# Nanobody variants against a plasmid stabilization protein

The target was a plasmid stabilization protein from Verrucomicrobiaceae, possibly a single domain of it.

Target sequence: MLPAVFHQEAIQELEEAVVWYAERSPRVAARFQEAIEAGVRSAQEHPERHAFLRQTGKRAVRLDRYPYLIVYEQHPGHIWINAIAHEKRHPDYWLGREL

Starting nanobody, numbered sequentially along the chain: QVQLVESGGGLVQAGGSLRLSCAVSGRTLNFPTMGWFRQAPGKEREFVAGILLLGGKTYVADSAKGRFTISRDNAKNSVYLQMDSLKPEDTALYYCAASPIWLPELISDPELYEYWGQGTQVTVSS

Predicted starting complex, target first:
């Protein structure tokens, strides 16, 4: 299983999303965190199985019940988590992210 | 720069309690993985407790289970280790550590961690 390396801003986006859901329901926020964890795990175990996001050269895990994407790249020896992005946001803001 | 600064160590009698704090500052303030390690004189550095951002799961070494609790305060960019029922064998230099890597299976492996504090001494007298 590959280690997952997070961009600092992806961590921030996750925390912001969790806060947004928790303001509506703490139980929904907990399930959202579990969905993110499962999505990251899926990308770690099977990094090649998720579709490429448009023509960005990056892959995304789409969450079933939440309008969020886990945007990542596969590198030798790890996956790079670029963003925890709301699916309605334009991808341009995370395309330039580097480790 | 990322800096981890531990505090809260000291001298305590067996059966007592201490609360260690780790304040994170610098360019990166949030890490998916944070942990506490300790090193007693003449021993290897060993895992004490760890916490994951995703899911909020915590892990405590067998030697500390039921006695130590790790927690996090995102608003203060801090991680805490509550140590209860302290024993003389808990005497060690305690280090806070952080990793940009999420890989729960290796949370106890010091090689997972990129950033380390300078440590805070805990001394438990009998």

Every structure and every verdict on binding here was computed, and none was measured.

## p.Leu103Gly

The binder's Leu103, in CDR3, packed against Met1 and Pro3 in the target's N-terminal loop. Replacing it with glycine was expected to hurt binding badly, and the variant could not be placed reliably on the target. Glycine probably left this nonpolar patch uncovered, and may also have loosened CDR3.

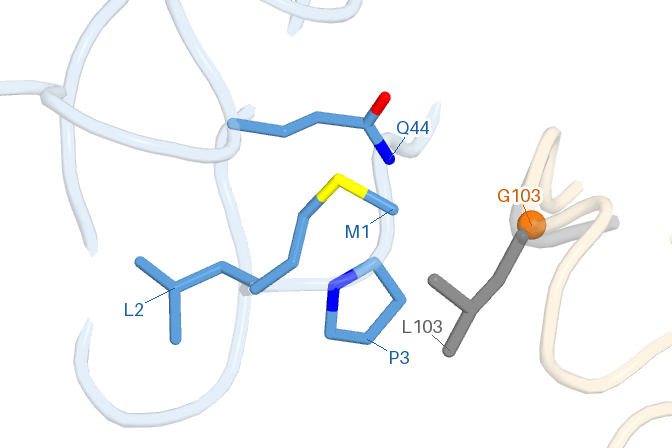
The p.Leu103Gly site with target Met1, Pro3 and Gln44, showing the old side chain in gray, the new in orange and the target's residues in blue. Only one of the repeated predictions is pictured each time, with dashes for its possible hydrogen bonds; the text follows the consensus of the predictions, so the two can differ.

## p.Gly55Lys

In CDR2, Gly55 only grazed the target's helical Gln33. Lysine here was expected to hurt severely. No dependable model of the complex emerged, so the contacts offered no explanation.

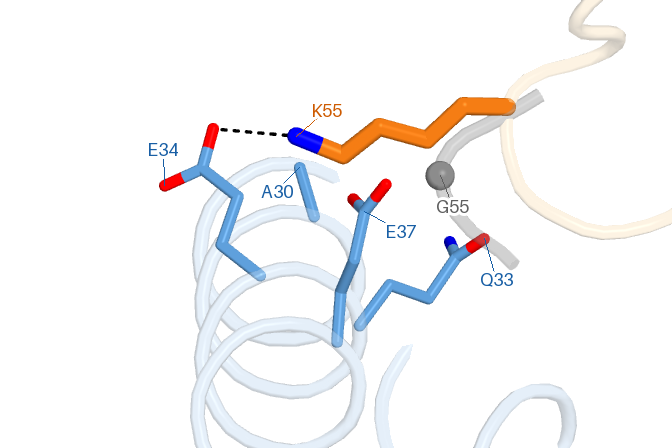
The p.Gly55Lys site beside target Gln33, Glu34 and Glu37.

## p.Gly55Asn and p.Glu105Arg

This variant changed both Gly55, at the edge of the target's Gln33, and CDR3's Glu105, which formed a salt bridge with the target's Arg41. The pair was expected to hurt greatly and left the binding mode uncertain. Setting arginine against arginine would turn attraction into repulsion, a plausible cause, although the asparagine may have contributed.

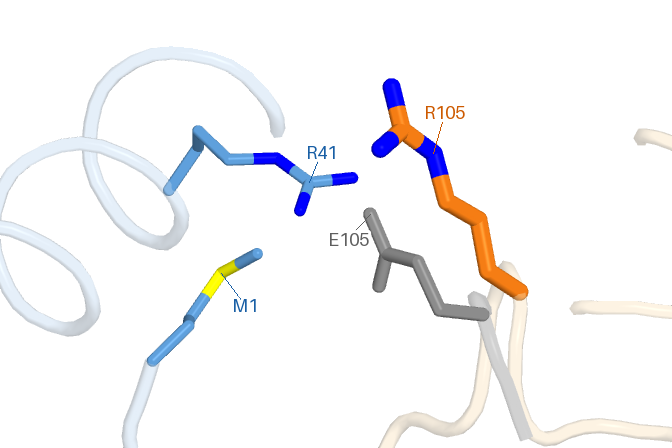
The p.Glu105Arg mutation laid onto the parent's pose, with target Met1 and Arg41.

## p.Leu29Met and p.Leu53Asp

Leu29 in CDR1 brushed the target's Gln8, while Leu53 in CDR2 rested on Ile11 and Glu15 of the same target helix. Together the mutations were expected to hurt. Met29 stayed as peripheral as the leucine, and the binder's Leu54 gained packing on target Val40, but Asp53 brought a negative charge close to Glu15. That repulsion, in place of nonpolar packing, seemed the likelier cause.

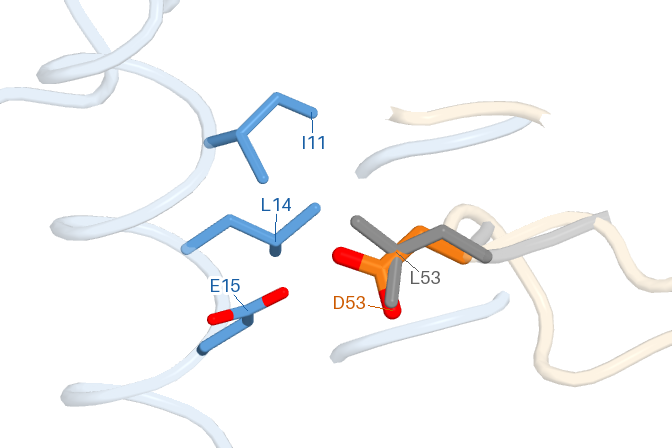
The p.Leu53Asp site with target Ile11, Leu14 and Glu15.

## p.Glu105Asp

Here the binder's Glu105, the salt-bridge partner of target Arg41, was shortened by one methylene group. Conservative as it looked, the mutation was expected to hurt badly, and no trustworthy pose was found. Since the charge was unchanged, the bridge probably depended on glutamate's reach.

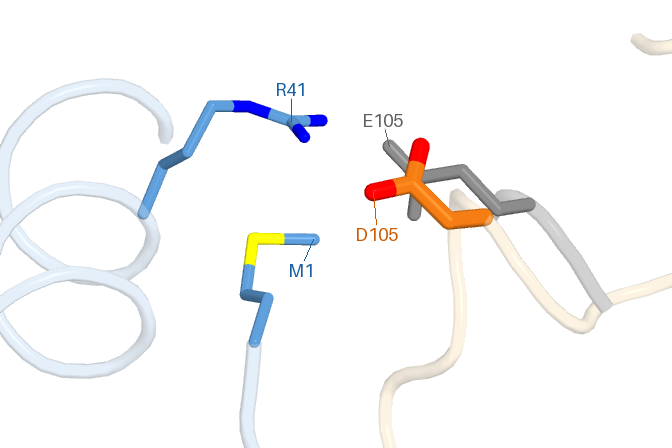
The p.Glu105Asp site with target Met1 and Arg41.

## p.Phe31Leu and p.Leu54Tyr

Phe31 in CDR1 made slight contact with the target's Ile11, and Leu54 in CDR2 packed on its Leu14. This combination was expected to hurt a great deal. The model could not settle on a placement, leaving it open whether tyrosine was too bulky or CDR1 needed its phenylalanine for support.

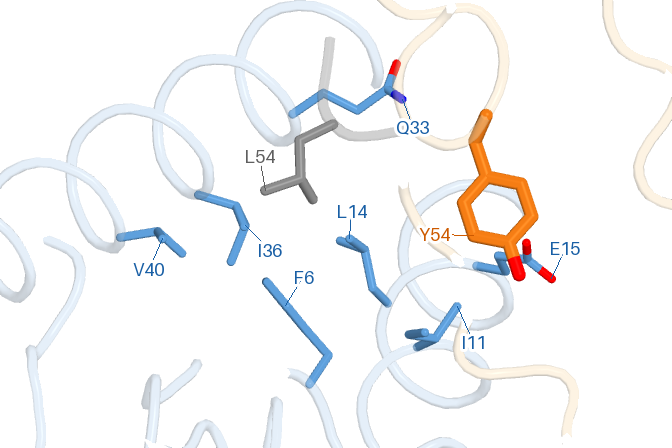
The p.Leu54Tyr mutation laid onto the parent's pose, with target Phe6, Leu14, Gln33 and Ile36.

## p.Leu103Val

Valine replaced the binder's Leu103, which covered target Met1 and Pro3. It was expected to hurt, though less than glycine had. Val103 kept Pro3 but no longer reached Met1, and new CDR1 contacts, from Thr28 to target Gln8 and Asn30 to target Glu15, did not compensate. The patch appeared to favor a longer nonpolar side chain.

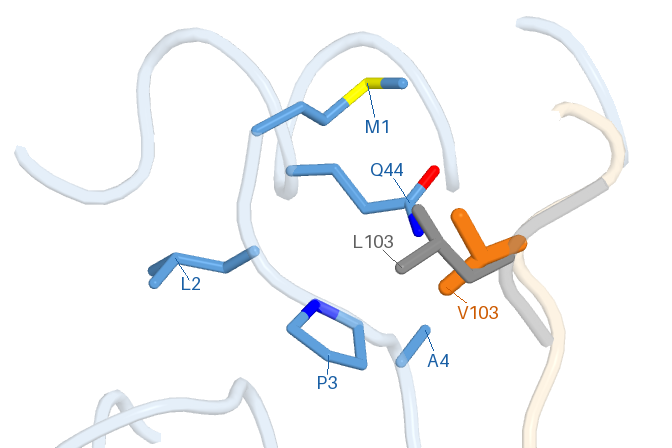
The p.Leu103Val site with target Met1, Leu2 and Pro3.

## p.Pro100Val and p.Pro104Trp

Both prolines lay in CDR3, where Pro100 paired its backbone with the target's strand at Phe6 and Pro104 just met target Arg41. Exchanging them was expected to hurt heavily, and the complex was not modelled with confidence. Proline restricts the backbone, so either mutation might have disturbed the loop's shape.

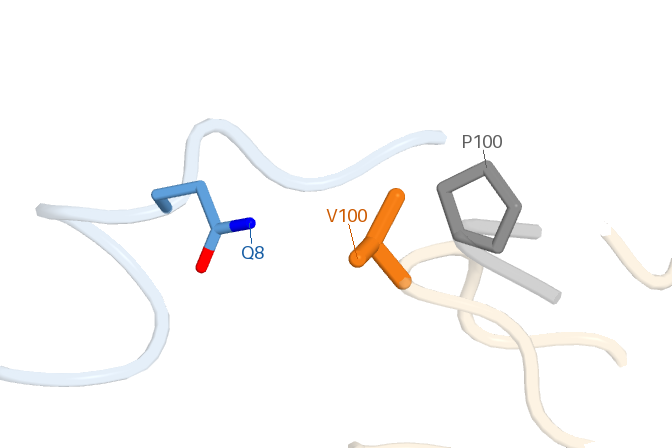
The p.Pro100Val site with target Gln8.

## p.Leu54Tyr and p.Pro100Asn

In the parent sequence, Leu54 lay against target Leu14 and Pro100 made its backbone hydrogen bond with target Phe6. This variant was expected to hurt severely. Tyr54 packed on Leu14 and Gln33, but Asn100 merely skimmed the target's strand from Ala4 to Phe6, and the salt bridge from the binder's Lys57 to target Glu37 disappeared. Losing the strand pairing and that bridge probably outweighed extra CDR1 packing on target Gln12 and Glu15.

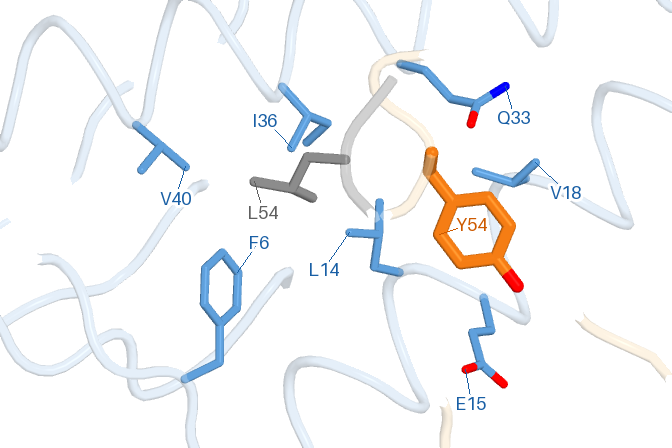
The p.Leu54Tyr site with target Leu14, Gln33 and Ile36.

## p.Leu29Gly and p.Gly55Gln

Both binder positions were marginal, with Leu29 grazing target Gln8 and Gly55 grazing target Gln33. The pair was expected to help, and the variant became the parent sequence.

Gly29 remained peripheral, whereas Gln55 packed on Gln33 and made a backbone-mediated hydrogen bond with it. The binder's Asn30 also gained packing on target Glu15, and Leu54 on target Ile36. Glutamine's long, neutral, polar side chain may have suited this helix surface in a way lysine did not, though its effect was not separated from that of Gly29.

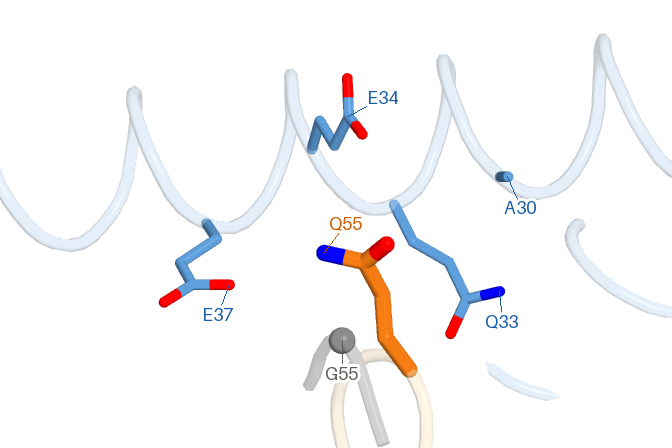
The p.Gly55Gln site beside target Gln33, Glu34 and Glu37.

## p.Asn30Val

Asn30 in CDR1 both packed against the target's Glu15 and hydrogen-bonded to it. On its own, valine was expected to hurt greatly. It made only glancing contact with target Ile11 and Glu15. An amide can donate a hydrogen bond to a carboxylate and valine's side chain cannot, which likely explained the loss.

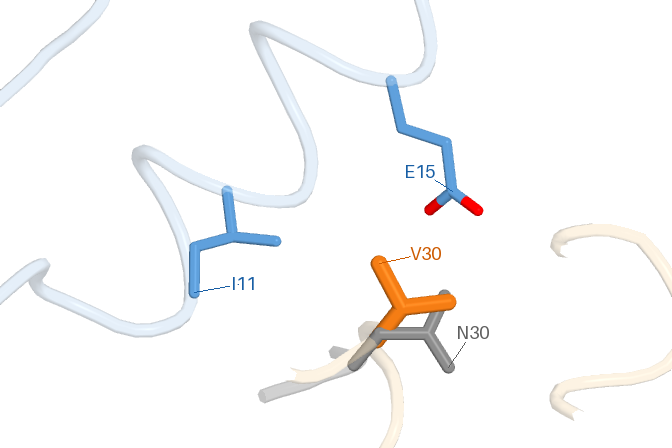
The p.Asn30Val site with target Ile11 and Glu15.

## p.Ile101Arg and p.Pro104Asp

Within CDR3, Ile101 packed on the target's Pro3 and Pro104 lightly touched its Arg41. Introducing charges at both was expected to hurt badly, and no credible pose resulted. Arginine may have been a poor partner for Pro3, or the loop may have needed Pro104. Any attraction between Asp104 and Arg41 was evidently not enough.

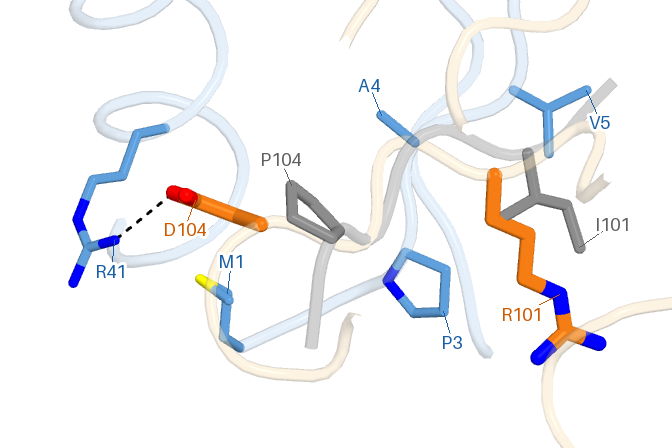
The p.Ile101Arg and p.Pro104Asp sites with target Pro3, Val5 and Arg41.

## p.Thr28Asn and p.Gly29Leu

In the parent's CDR1, Thr28 hydrogen-bonded to target Gln12, and Gly29 sat loosely by Gln8 and Gln12. The mutations, one of which restored the original leucine, were expected to make little difference, so the parent sequence was kept.

Asn28 packed on Gln8, while Leu29 and Asn30 made backbone-mediated hydrogen bonds with it. Asn30 traded target Glu15 for Ile11, and the binder's Leu53 gained target Phe6. CDR1 seemed to have found an equivalent arrangement, suggesting that the Glu15 bond could be replaced and that Gly29 was not essential.

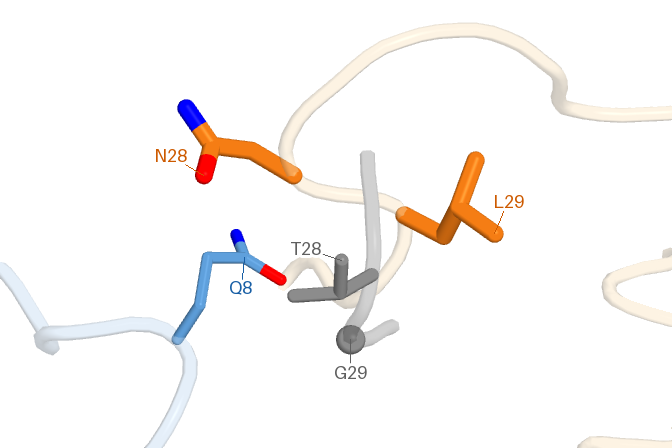
The p.Thr28Asn and p.Gly29Leu sites by target Gln8, with the old binder laid onto the new pose.

## p.Arg27Ser and p.Glu105Arg

Arg27 in CDR1 packed on the target's Gln8, and Glu105 held the salt bridge to its Arg41. Changing both was expected to hurt severely. As in the earlier variant carrying Arg105, the binder had no reliable placement. The shared charge reversal was the natural suspect, although the loss of Arg27 could have added to it.

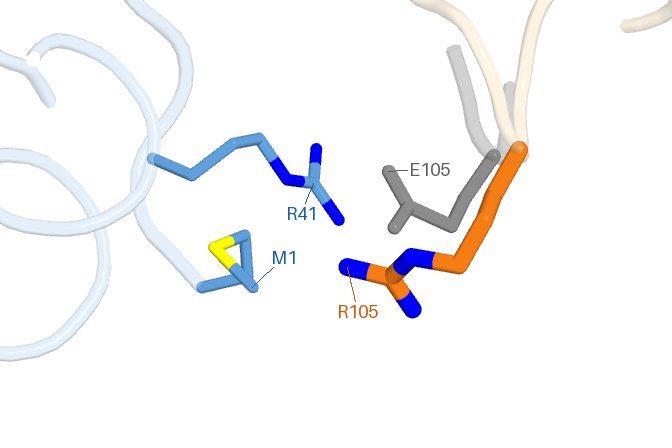
The p.Glu105Arg mutation superposed on the parent's pose, near target Met1 and Arg41.

## p.Leu53Ile and p.Leu103Phe

In the parent's model, Leu53 packed on target Ile11, Leu14 and Glu15, while Leu103 packed only on target Pro3. These mutations were expected to help, and both passed into the new parent sequence.

Ile53 kept Ile11 and Glu15 but gave up Leu14, and Phe103 covered Met1 as well as Pro3. A larger nonpolar surface at position 103 fitted the trend from glycine through valine to leucine, but the gain could not be assigned to either mutation alone.

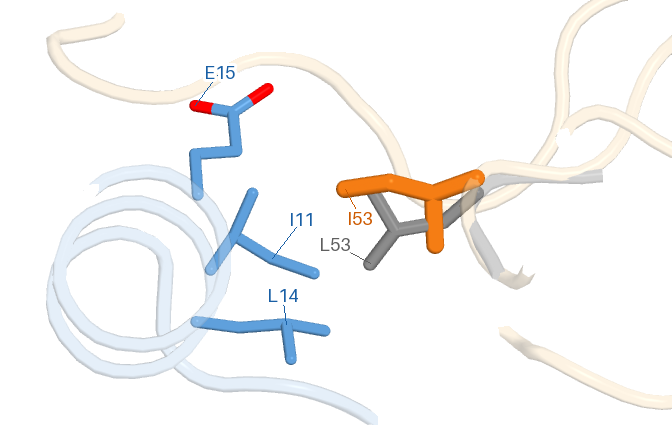
The p.Leu53Ile site with target Ile11, Leu14 and Glu15.

## p.Pro100Ile and p.Glu105Asp

This variant altered two CDR3 contacts, the backbone bond from Pro100 to target Phe6 and the salt bridge from Glu105 to target Arg41. It was expected to hurt heavily. Ile100 preserved the backbone bond and added packing on target Val5. Asp105, however, lost the bridge and only brushed target Met1, and the binder's Trp102 lost its packing on Arg41. Aspartate's earlier effect by itself made it the probable cause.

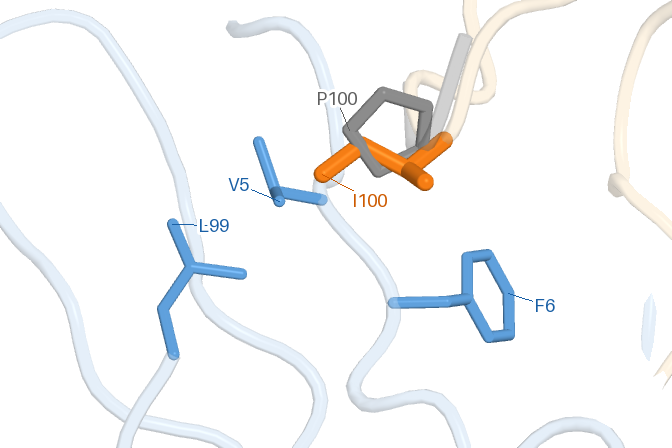
The p.Pro100Ile site with target Val5, Phe6 and Leu99.

## p.Thr28His and p.Trp102Gln

The parent's Thr28 was modelled in a backbone-mediated hydrogen bond with target Gln8. Trp102 in CDR3 paired its backbone with target Ala4, hydrogen-bonded with Gln44, and packed among Phe6, Glu37, Val40, Arg41 and Gln44. The double mutation was expected to hurt greatly.

Gln102 kept hydrogen bonds to Ala4 and Gln44 but lost the packing, and the binder shifted. His28 packed on target Gln8 and Glu9 and hydrogen-bonded to the latter. Other contacts formed too, but Arg27 left Gln8, and Ile53 left target Ile11 and Glu15. Most likely the indole ring had anchored the binder between the target's strand and helix, and polar contacts could not replace it.

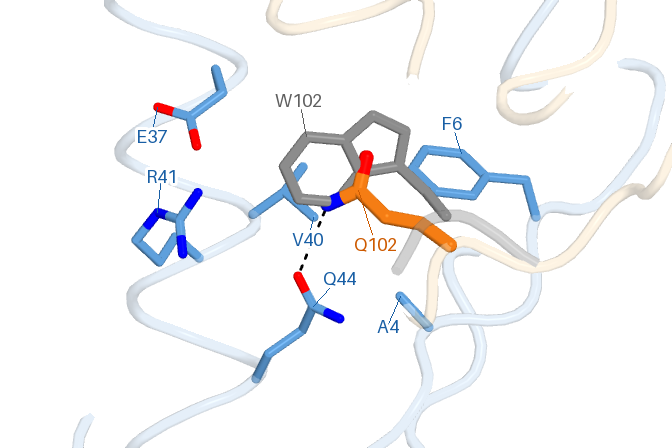
The p.Trp102Gln site among target Ala4, Phe6, Glu37, Val40, Arg41 and Gln44.

## p.Ile101Tyr

Tyrosine replaced the binder's Ile101, which rested on target Pro3. The mutation was expected to hurt badly. Tyr101 packed on both Pro3 and Val5, yet the neighboring Pro100 lost its backbone bond to target Phe6. The larger ring probably pushed CDR3 away from the strand, at a cost greater than the added packing was worth.

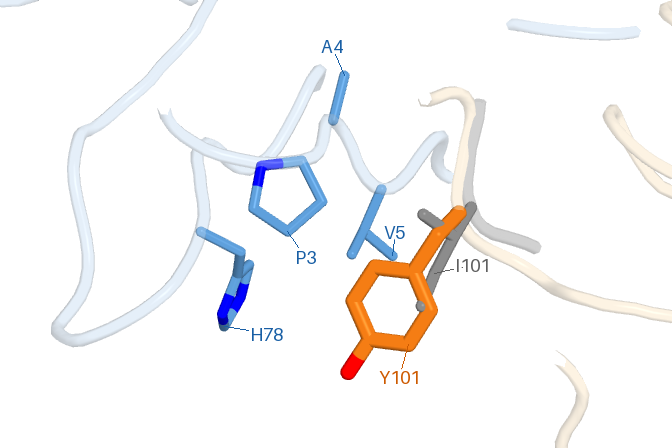
The p.Ile101Tyr site with target Pro3, Val5 and His78.

## p.Leu54Ile

The binder's Leu54 now packed on target Leu14, Ile36 and Glu37. Its isomer isoleucine was expected to help, and the mutation was carried forward. Ile54 kept Ile36 and Glu37 while losing Leu14, so the contacts alone did not explain the gain. Branching nearer the backbone may have given a better fit against the helix.

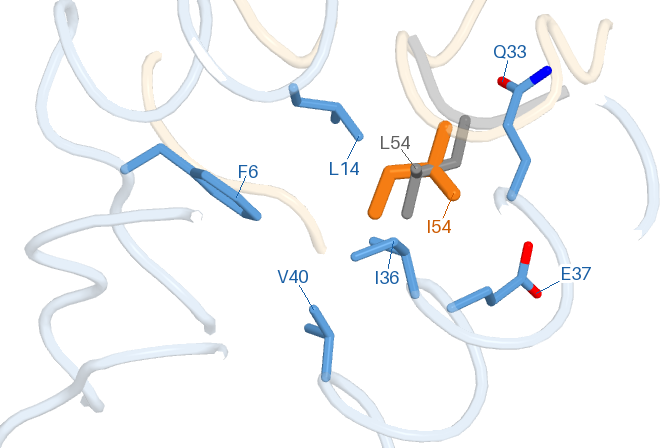
The p.Leu54Ile site with target Leu14, Ile36, Glu37 and Val40.

## The resulting design

The best design overall carried p.Leu29Gly, p.Leu53Ile, p.Leu54Ile, p.Gly55Gln and p.Leu103Phe. It was predicted to bind far better than the starting nanobody, with a confidently modelled interface.

Final sequence: QVQLVESGGGLVQAGGSLRLSCAVSGRTGNFPTMGWFRQAPGKEREFVAGILIIQGKTYVADSAKGRFTISRDNAKNSVYLQMDSLKPEDTALYYCAASPIWFPELISDPELYEYWGQGTQVTVSS

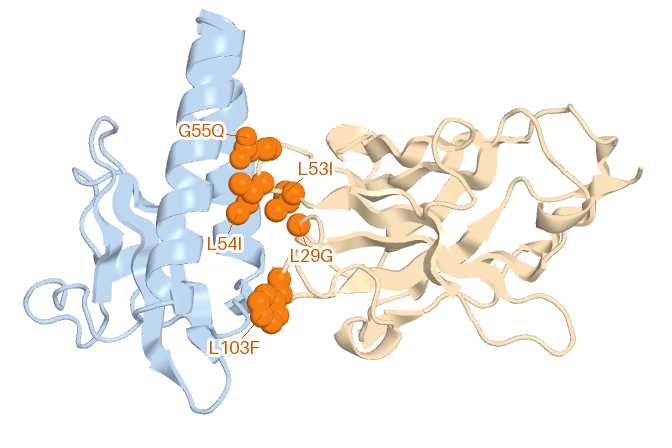
The final complex, with the target pale blue, the binder pale orange and side chains that differ from the start as orange spheres.

## What the predictions favored for this target

CDR3 carried the core of the interface. The predictions favored backbone pairing of Pro100 and Trp102 with the target's Phe6 and Ala4, with the tryptophan ring lodged between Phe6 and the helix bearing Val40 and Arg41. They favored compact, nonpolar isoleucine at 101, leucine or phenylalanine at 103 to cover target Met1 and Pro3, and glutamate at 105 to reach target Arg41.

In CDR2, they favored aliphatic side chains at 53 and 54, ultimately isoleucines, against target Ile11 and Ile36 respectively. Neutral Gln55 ended up packed on target Gln33 and Glu34 and hydrogen-bonded to Glu37, which also formed a salt bridge with the binder's Lys57. In CDR1, Arg27 and Pro32 supplied packing and position 30 preferred asparagine to valine near target Glu15, while positions 28 and 29 allowed some variation.

The clearest things to avoid, each predicted to hurt by itself, were a small residue at 103, aspartate at 105, tyrosine at 101, lysine at 55 and valine at 30. Paired mutations also argued, less directly, against placing like charges beside target Glu15 or Arg41, putting tyrosine at 54, and removing Trp102 or the CDR3 prolines.